# Mutations in a minibinder against a bacterial archease domain-containing protein

The target is an archease domain-containing protein from Bacteria.

Target sequence: MLKYKFLSHPADLKMRVWGKNQKELFINASRGMMAFLYSNCSKAGPLLKKPAKINLKAADIKALTVDWLSELLYLSDAKNICFDRFNFKKITAREIQAEVFGCPAKAQRDIKAVTYHGLEIKQTKTGWQAVILFDI

Starting binder sequence: NDRRERRRFRRLIAFLERLLDQEDPEEFEEGIEEVREERLQFDAEYAEIIRLAIFRVRKEHLRRRRAQ

Predicted structure:
């Protein structure tokens, strides 16, 4: 099952994401965003000992998706970490409590923002699917 | 009530902008969390603008601290 794919767009970074459930969809979206930012995320050295904590509440799943990716983007920049492991203590349509883990890395590209523009997130017969637009 | 929401929005954005001057990272993030709590009280259009403003302010605050 394909996890994410970058799509053609004239100005921004567009990504389609799949997951068997909401948790896998969010993990796969996170990994796609990190793969754009960093060349060697999955080959990183020793795991940082201390996870970053993310606690979020949102009005709906679209807002939660944008808030989640935006927090990851910020923390990745602030800490110079490529996040690739995620422990969700709680994940619902409107709330996340999570610990996120990764390795030190130097970003090769930049994302200015995660946007609502053209955002789609839906259940399908085979699982979940999203389309996400990043301002670059 | 639309005028009241717009006034609350403007106050919140002004607070967020002043938060850029907070030098203590813990106090800065506490202020950010207050803005997040207040955001929950706005309709979707305002909430989206506030979310982006929070992200931009945190990035600018980080940029300023790195420049020291």
């Amino acid at each position: 099952m394909l996890k994410y794919k970058f799509l053609s767009h004239p100005a921004d970074l567009k990504m389609r994401v799949w997951g068997k459930n909401q948790k896998e969809l969010f993990i796969n979206a996170s990994r796609g965003m990190m793969a754009f930012l960093y060349s060697n995320c999955s080959k990183a050295g020793p795991l940082l000992k201390k996870p970053a904590k993310i606690n979020l509440k949102a009005a709906d799943i679209k807002a939660l998706t944008v808030d989640w990716l935006s927090e990851l983007l910020y923390l990745s920049d602030a800490k110079n970490i490529c996040f690739d492991r995620f422990n969700f203590k709680k994940i619902t349509a409107r709330e996340i409590q999570a610990e996120v883990f990764g390795c030190p890395a130097k970003a090769q590209r930049d994302i200015k923002a995660v946007t609502y523009h053209g955002l789609e997130i839906k259940q399908t017969k085979t699982g979940w699917q999203a389309v996400i637009l990043f301002d670059i | 009530n639309d005028r009241r929401e717009r006034r609350r929005f403007r106050r919140l954005i002004a607070f967020l902008e002043r938060l850029l001057d907070q030098e203590d990272p813990e106090e800065f993030e506490e202020g950010i969390e207050e803005v997040r709590e207040e955001r929950l009280q706005f309709d979707a259009e305002y909430a989206e603008i506030i979310r982006l403003a929070i992200f931009r302010v945190r990035k600018e605050h980080l940029r300023r601290r790195r420049a020291q």

Nothing here has been measured: every structure and every outcome is a computed prediction.

## Step 1: K59Y and R66M

K59Y and R66M replace two basic residues on binder helix 3. Both form salt bridges with target D77, and R66 also hydrogen-bonds to its backbone. The variant scores far below the starting design and is dropped. It has no reliable pose, and the effects of the two mutations cannot be separated.

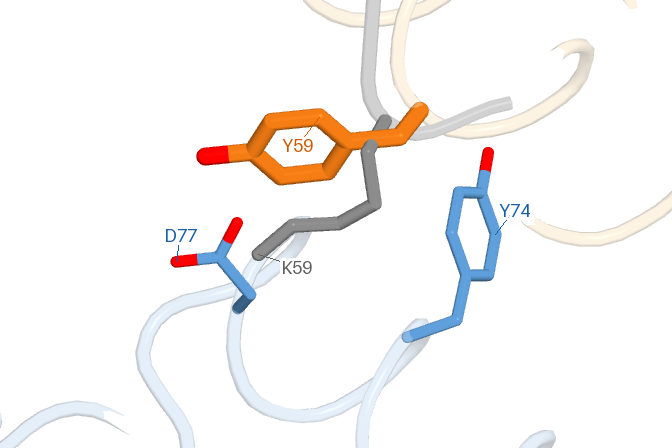
K59Y beside target Y74 and D77, with the old side chain gray, the new one orange and target residues blue. Each close-up shows one of several predicted models, with close polar atoms joined by dashes; the text counts only contacts that most of the models share.

## Step 2: E48Y

On binder helix 3, E48Y replaces a glutamate lying against target Y116. Predicted binding is about the same, so E48 stays. The tyrosine also touches Y116, while binder L40 gains contact with target A58, and binder R51 with target A63 and D67. These extra contacts bring no evident benefit.

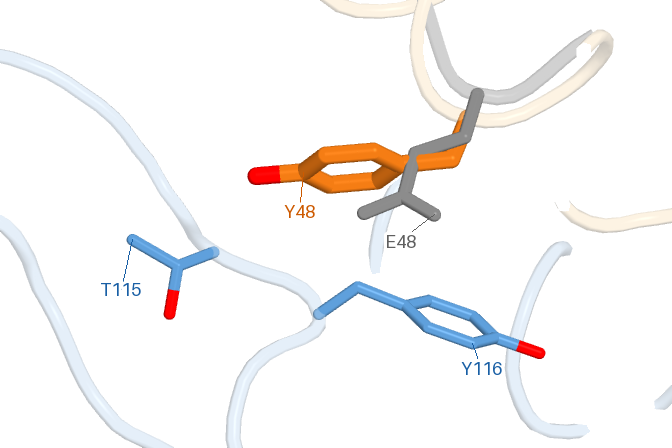
E48Y with target T115 and Y116.

## Step 3: R36K and L62I

R36K shortens a helix 2 residue salt-bridged to target E71, and L62I reshapes a helix 3 residue resting on target D77 and A78. The pair is computed to be unfavorable and is discarded. The binder's placement becomes uncertain. Isoleucine's branching near the backbone may suit the helix poorly, but neither mutation is tested alone.

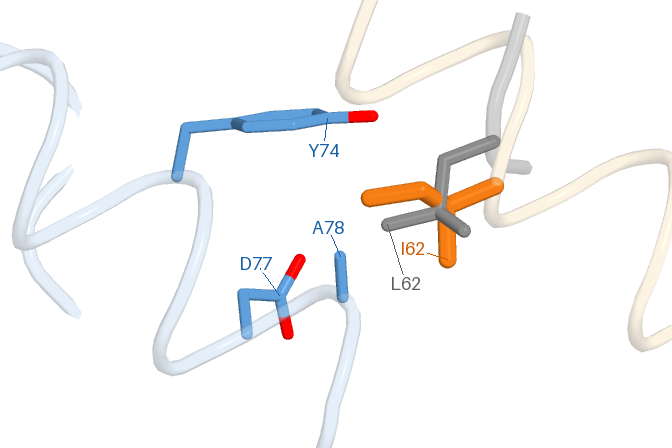
L62I with target Y74, D77 and A78.

## Step 4: F55H and R66Q

F55H puts a smaller, polar ring where binder helix 3 meets target S70, L73 and Y74, while R66Q removes an arginine bonded to target D77. The modelled interface deteriorates sharply, and the starting design stands. No dependable pose emerges; lost hydrophobic packing, lost charge pairing or both could be responsible.

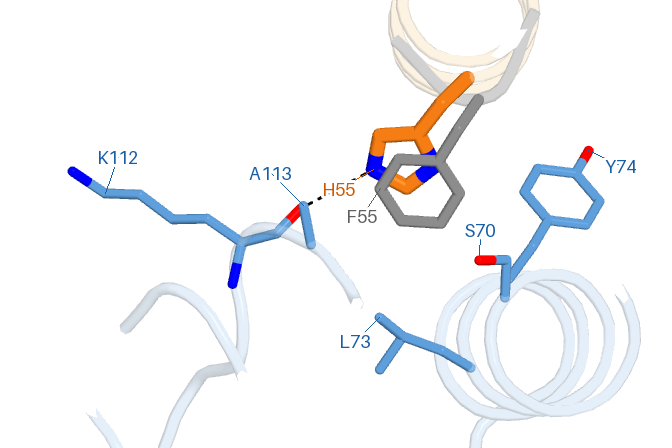
F55H among target S70, L73, Y74, K112 and A113.

## Step 5: R58Q

R58Q neutralizes a helix 3 arginine that pairs with target E71 and leans on target Y74. The variant is predicted to bind better and becomes the best design so far. Glutamine hydrogen-bonds to E71 and still touches Y74. Binder E29 and R39 gain hydrogen bonds to target Y74 and the K57 backbone, respectively, and binder R51 meets target D67. The shorter side chain may let the helices settle more closely.

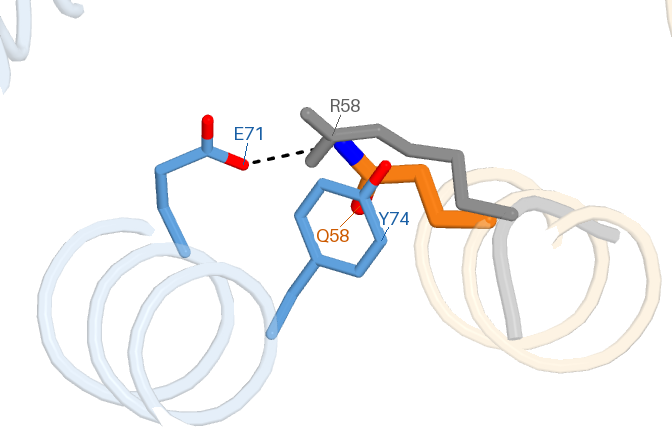
R58Q with target E71 and Y74.

## Step 6: Q58Y

Q58Y exchanges the new glutamine, in contact with target E71 and Y74, for an aromatic residue. The mutation is predicted to be very harmful, and Q58 is retained. The complex cannot be modelled with confidence, perhaps because a rigid ring does not fit where flexible side chains do.

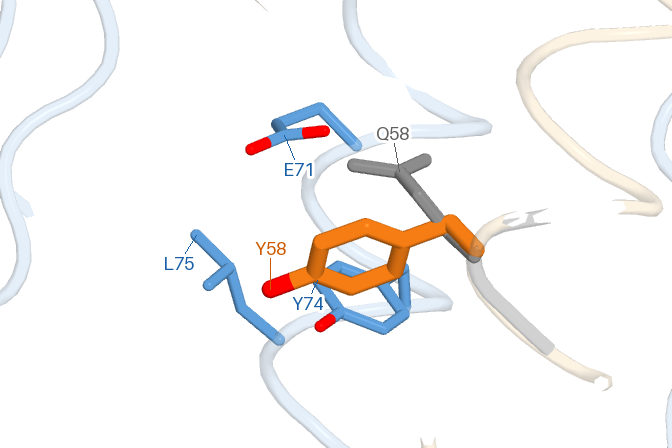
Q58Y laid onto the earlier design's pose, with target E71, Y74 and L75.

## Step 7: L40Y and L52A

L40Y enlarges a helix 2 leucine touching target K57, and L52A trims a helix 3 leucine touching target Y116. The variant scores about level with the best design so far and is not adopted. Y40 keeps the K57 contact and adds a hydrogen bond to its backbone, whereas binder positions 51 and 52 lose contact with Y116. The changes may cancel, or each may matter little.

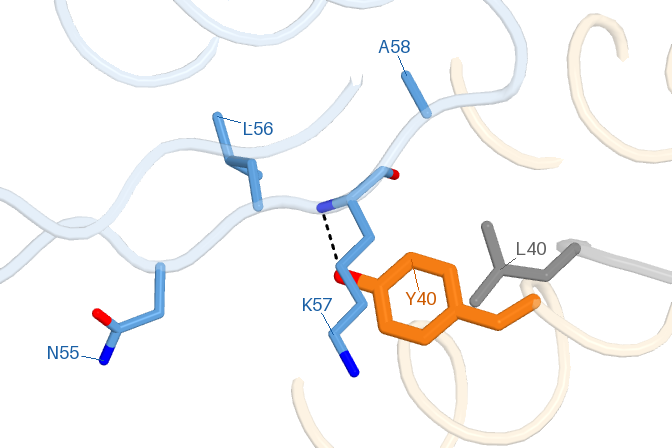
L40Y alongside target N55, L56, K57 and A58.

## Step 8: R36P

In binder helix 2, R36P replaces the arginine that touches target L56 and pairs with target E71. Predicted binding is far worse, so the proline is rejected. There is no trustworthy pose to inspect, but proline removes the charge and probably disturbs the helix.

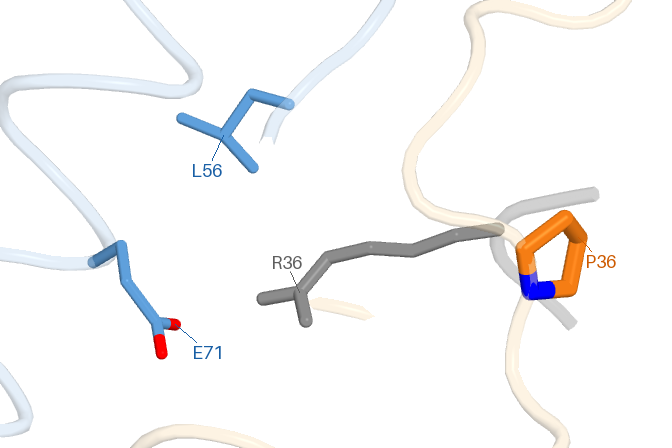
R36P superimposed on the earlier design's pose, with target L56 and E71.

## Step 9: K59F

K59F places a phenyl ring at a helix 3 position salt-bridged to target D77. It is computed to be strongly unfavorable, and lysine stays. As with the K59Y variant in step 1, the pose is unresolved, suggesting that a bulky aromatic fits badly here.

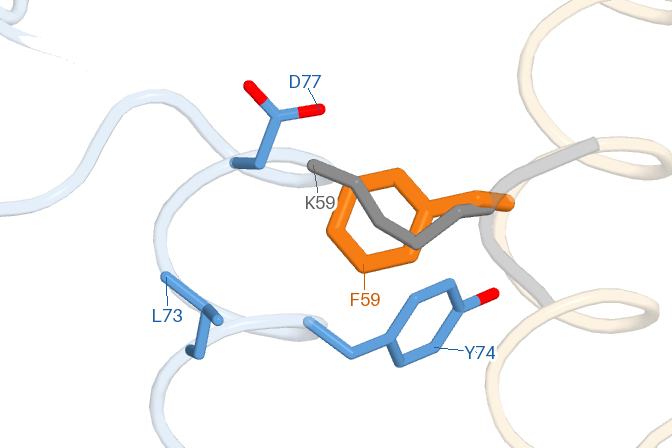
K59F near target L73, Y74 and D77.

## Step 10: R51P

R51P removes a helix 3 arginine that contacts target A63, V66, D67 and Y116, with a salt bridge to D67 and a hydrogen bond to Y116. The mutation is predicted to be harmless, but offers no gain and is not kept. Proline touches only D67, so the arginine's network seems to contribute less than its extent suggests.

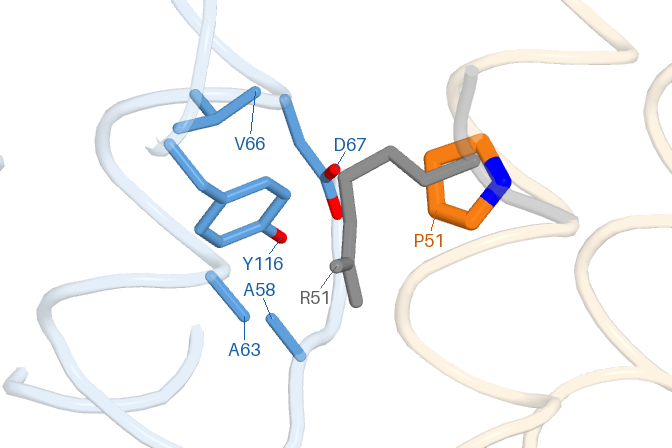
R51P with target A58, A63, V66, D67 and Y116.

## Step 11: L52W and R66T

Both mutations lie on binder helix 3: L52W enlarges the leucine against target Y116, and R66T replaces the arginine holding target D77. The pair scores far below the best design so far and is abandoned. No clear binding mode remains. Tryptophan may crowd the site, although every variant lacking R66 so far has fared similarly.

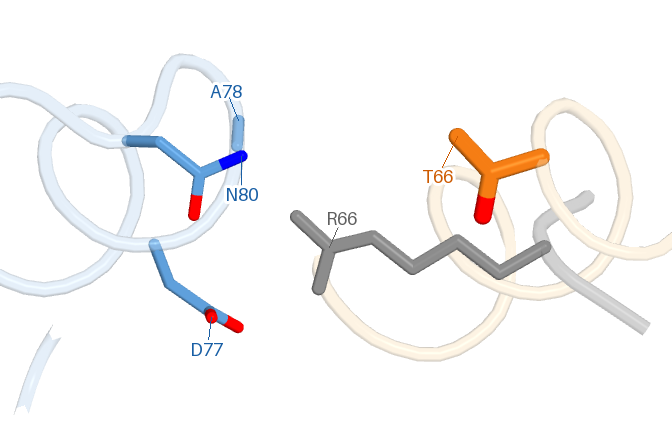
R66T with target D77, A78 and N80.

## Step 12: L52Q

L52Q swaps that same leucine beside target Y116 for a polar amide. The modelled interface improves, and the mutation is carried forward. Q52 makes no persistent target contact, binder R51 loses its packing against Y116, and binder E29 comes near the like-charged target E71. These contacts do not explain the gain.

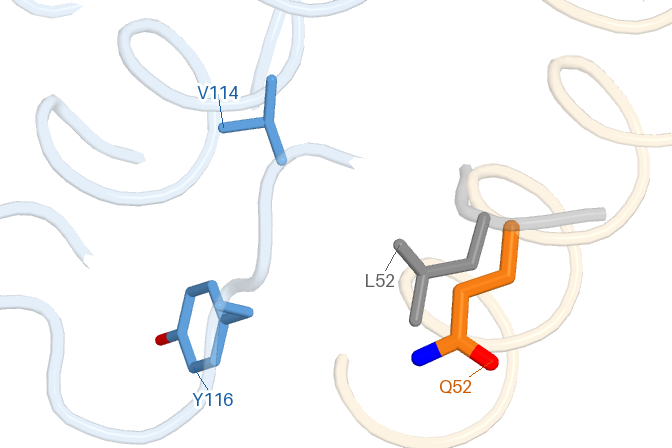
L52Q near target V114 and Y116.

## Step 13: E48R

E48R reverses the charge of the helix 3 glutamate resting on target Y116. The variant scores above the best design so far and replaces it. R48 maintains the Y116 contact. Binder R51 gives up a hydrogen bond to target S70 but gains one to Y116, along with packing against target A63 and a salt bridge to target D67. Since tyrosine made little difference, positive charge near acidic target residues may be what helps.

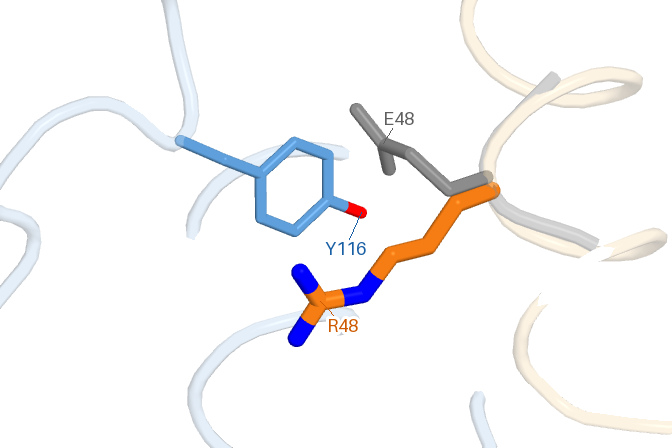
E48R with target Y116.

## Step 14: R66Q

R66Q, now alone, alters the helix 3 arginine that engages both the side chain and backbone of target D77. The design is predicted to bind far worse, and R66 is kept. Glutamine has no lasting target contact, and binder R51 loses its packing against target A63 and hydrogen bond to target Y116. Arginine's reach and charge appear to anchor this end of the helix.

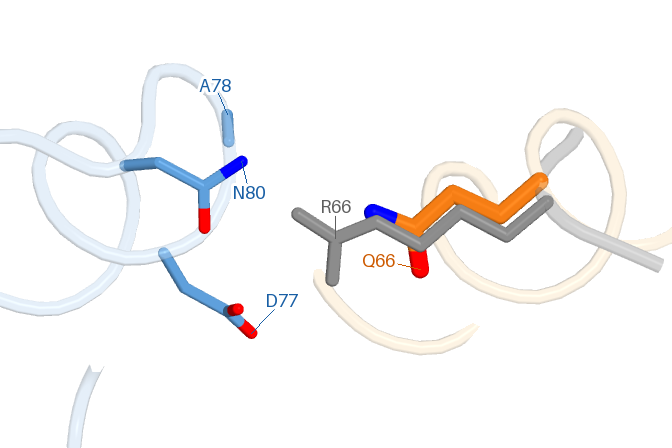
R66Q with target D77, A78 and N80.

## Step 15: R36K and R51I

R36K changes the helix 2 arginine at target L56 and E71, while R51I changes the helix 3 arginine spanning target A63, V66, D67 and Y116. Together they are computed to be favorable, and both are adopted. K36 retains only the E71 salt bridge, and I51 sits against A63 and D67. Binder R48 gains a salt bridge to target D60, while binder Q58 loses its hydrogen bond to E71. A compact residue at 51 may give R48 room, though neither mutation can be credited alone.

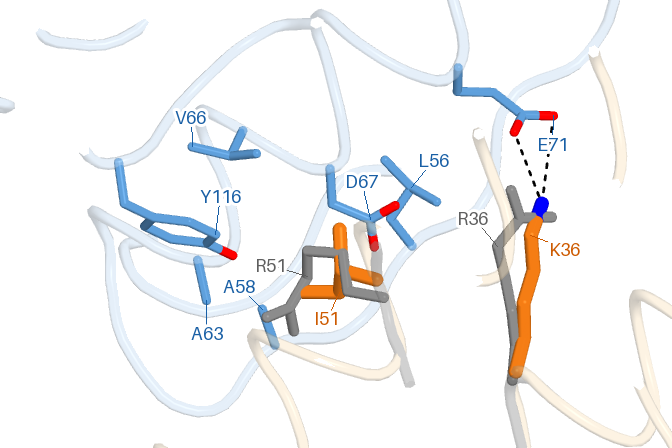
R51I and R36K with target L56, A63, V66, D67, E71 and Y116.

## Step 16: D2A and K59M

D2A replaces a helix 1 aspartate with no stable target contact, and K59M replaces the helix 3 lysine paired with target D77. The combination is predicted to be helpful and is kept. A2 likewise makes no regular contact, while M59 lies against target Y74 and D77. Flexible methionine may pack where aromatic rings cannot, but a contribution from D2A is not excluded.

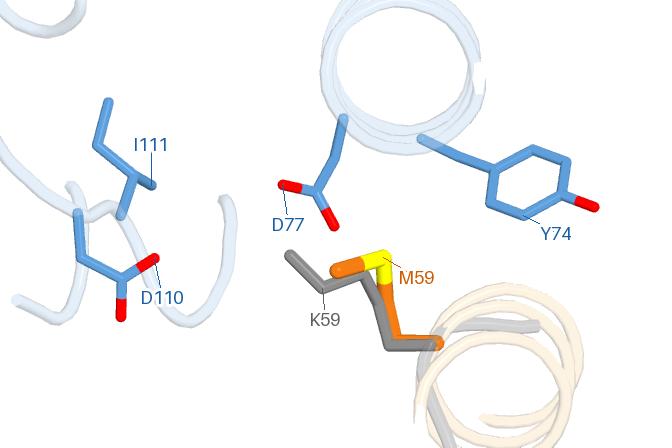
K59M with target Y74, D77, D110 and I111.

## The final design

The best design overall carries D2A, R36K, E48R, R51I, L52Q, R58Q and K59M. It is predicted to bind far better than the start, with a confidently modelled interface.

Final binder sequence: NARRERRRFRRLIAFLERLLDQEDPEEFEEGIEEVKEERLQFDAEYARIIIQAIFRVQMEHLRRRRAQ

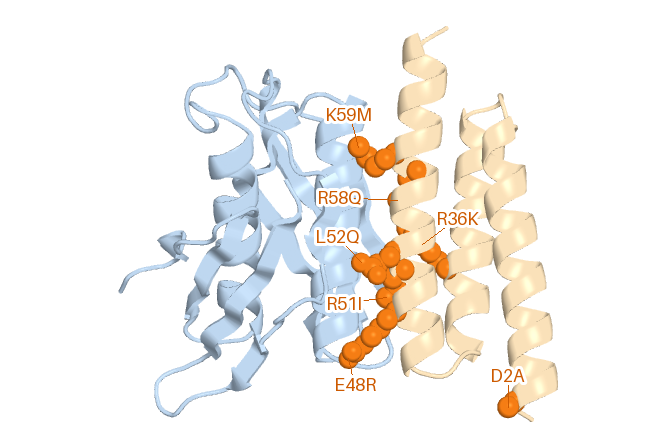
The final complex, with the target pale blue, the binder pale orange and side chains that differ from the start as orange spheres.

## What the target wants from a binder

The predictions favor positive charges facing the target's acidic residues: binder K36 pairs with E71, R39 with D67, R48 with D60 and R66 with D77. The case for R66 is clearest, since replacing it alone carries a large predicted cost.

Among these charges, the favored design places hydrophobic side chains. Binder I51 meets target A63, V66 and D67; F55 covers target S70, L73, Y74 and A113; M59 touches target Y74 and D77; and L62 rests on target D77 and A78. Support for these choices comes mostly from paired mutations.

Glutamine is favored at binder positions 52 and 58. In the final model, Q52 touches target Y116, and Q58 again hydrogen-bonds to target E71. From helix 2, binder E29 hydrogen-bonds to target Y74, and L40 contacts target K57.

The predictions argue against aromatic rings at binder positions 58 and 59, proline at 36, and giving up arginine at 66.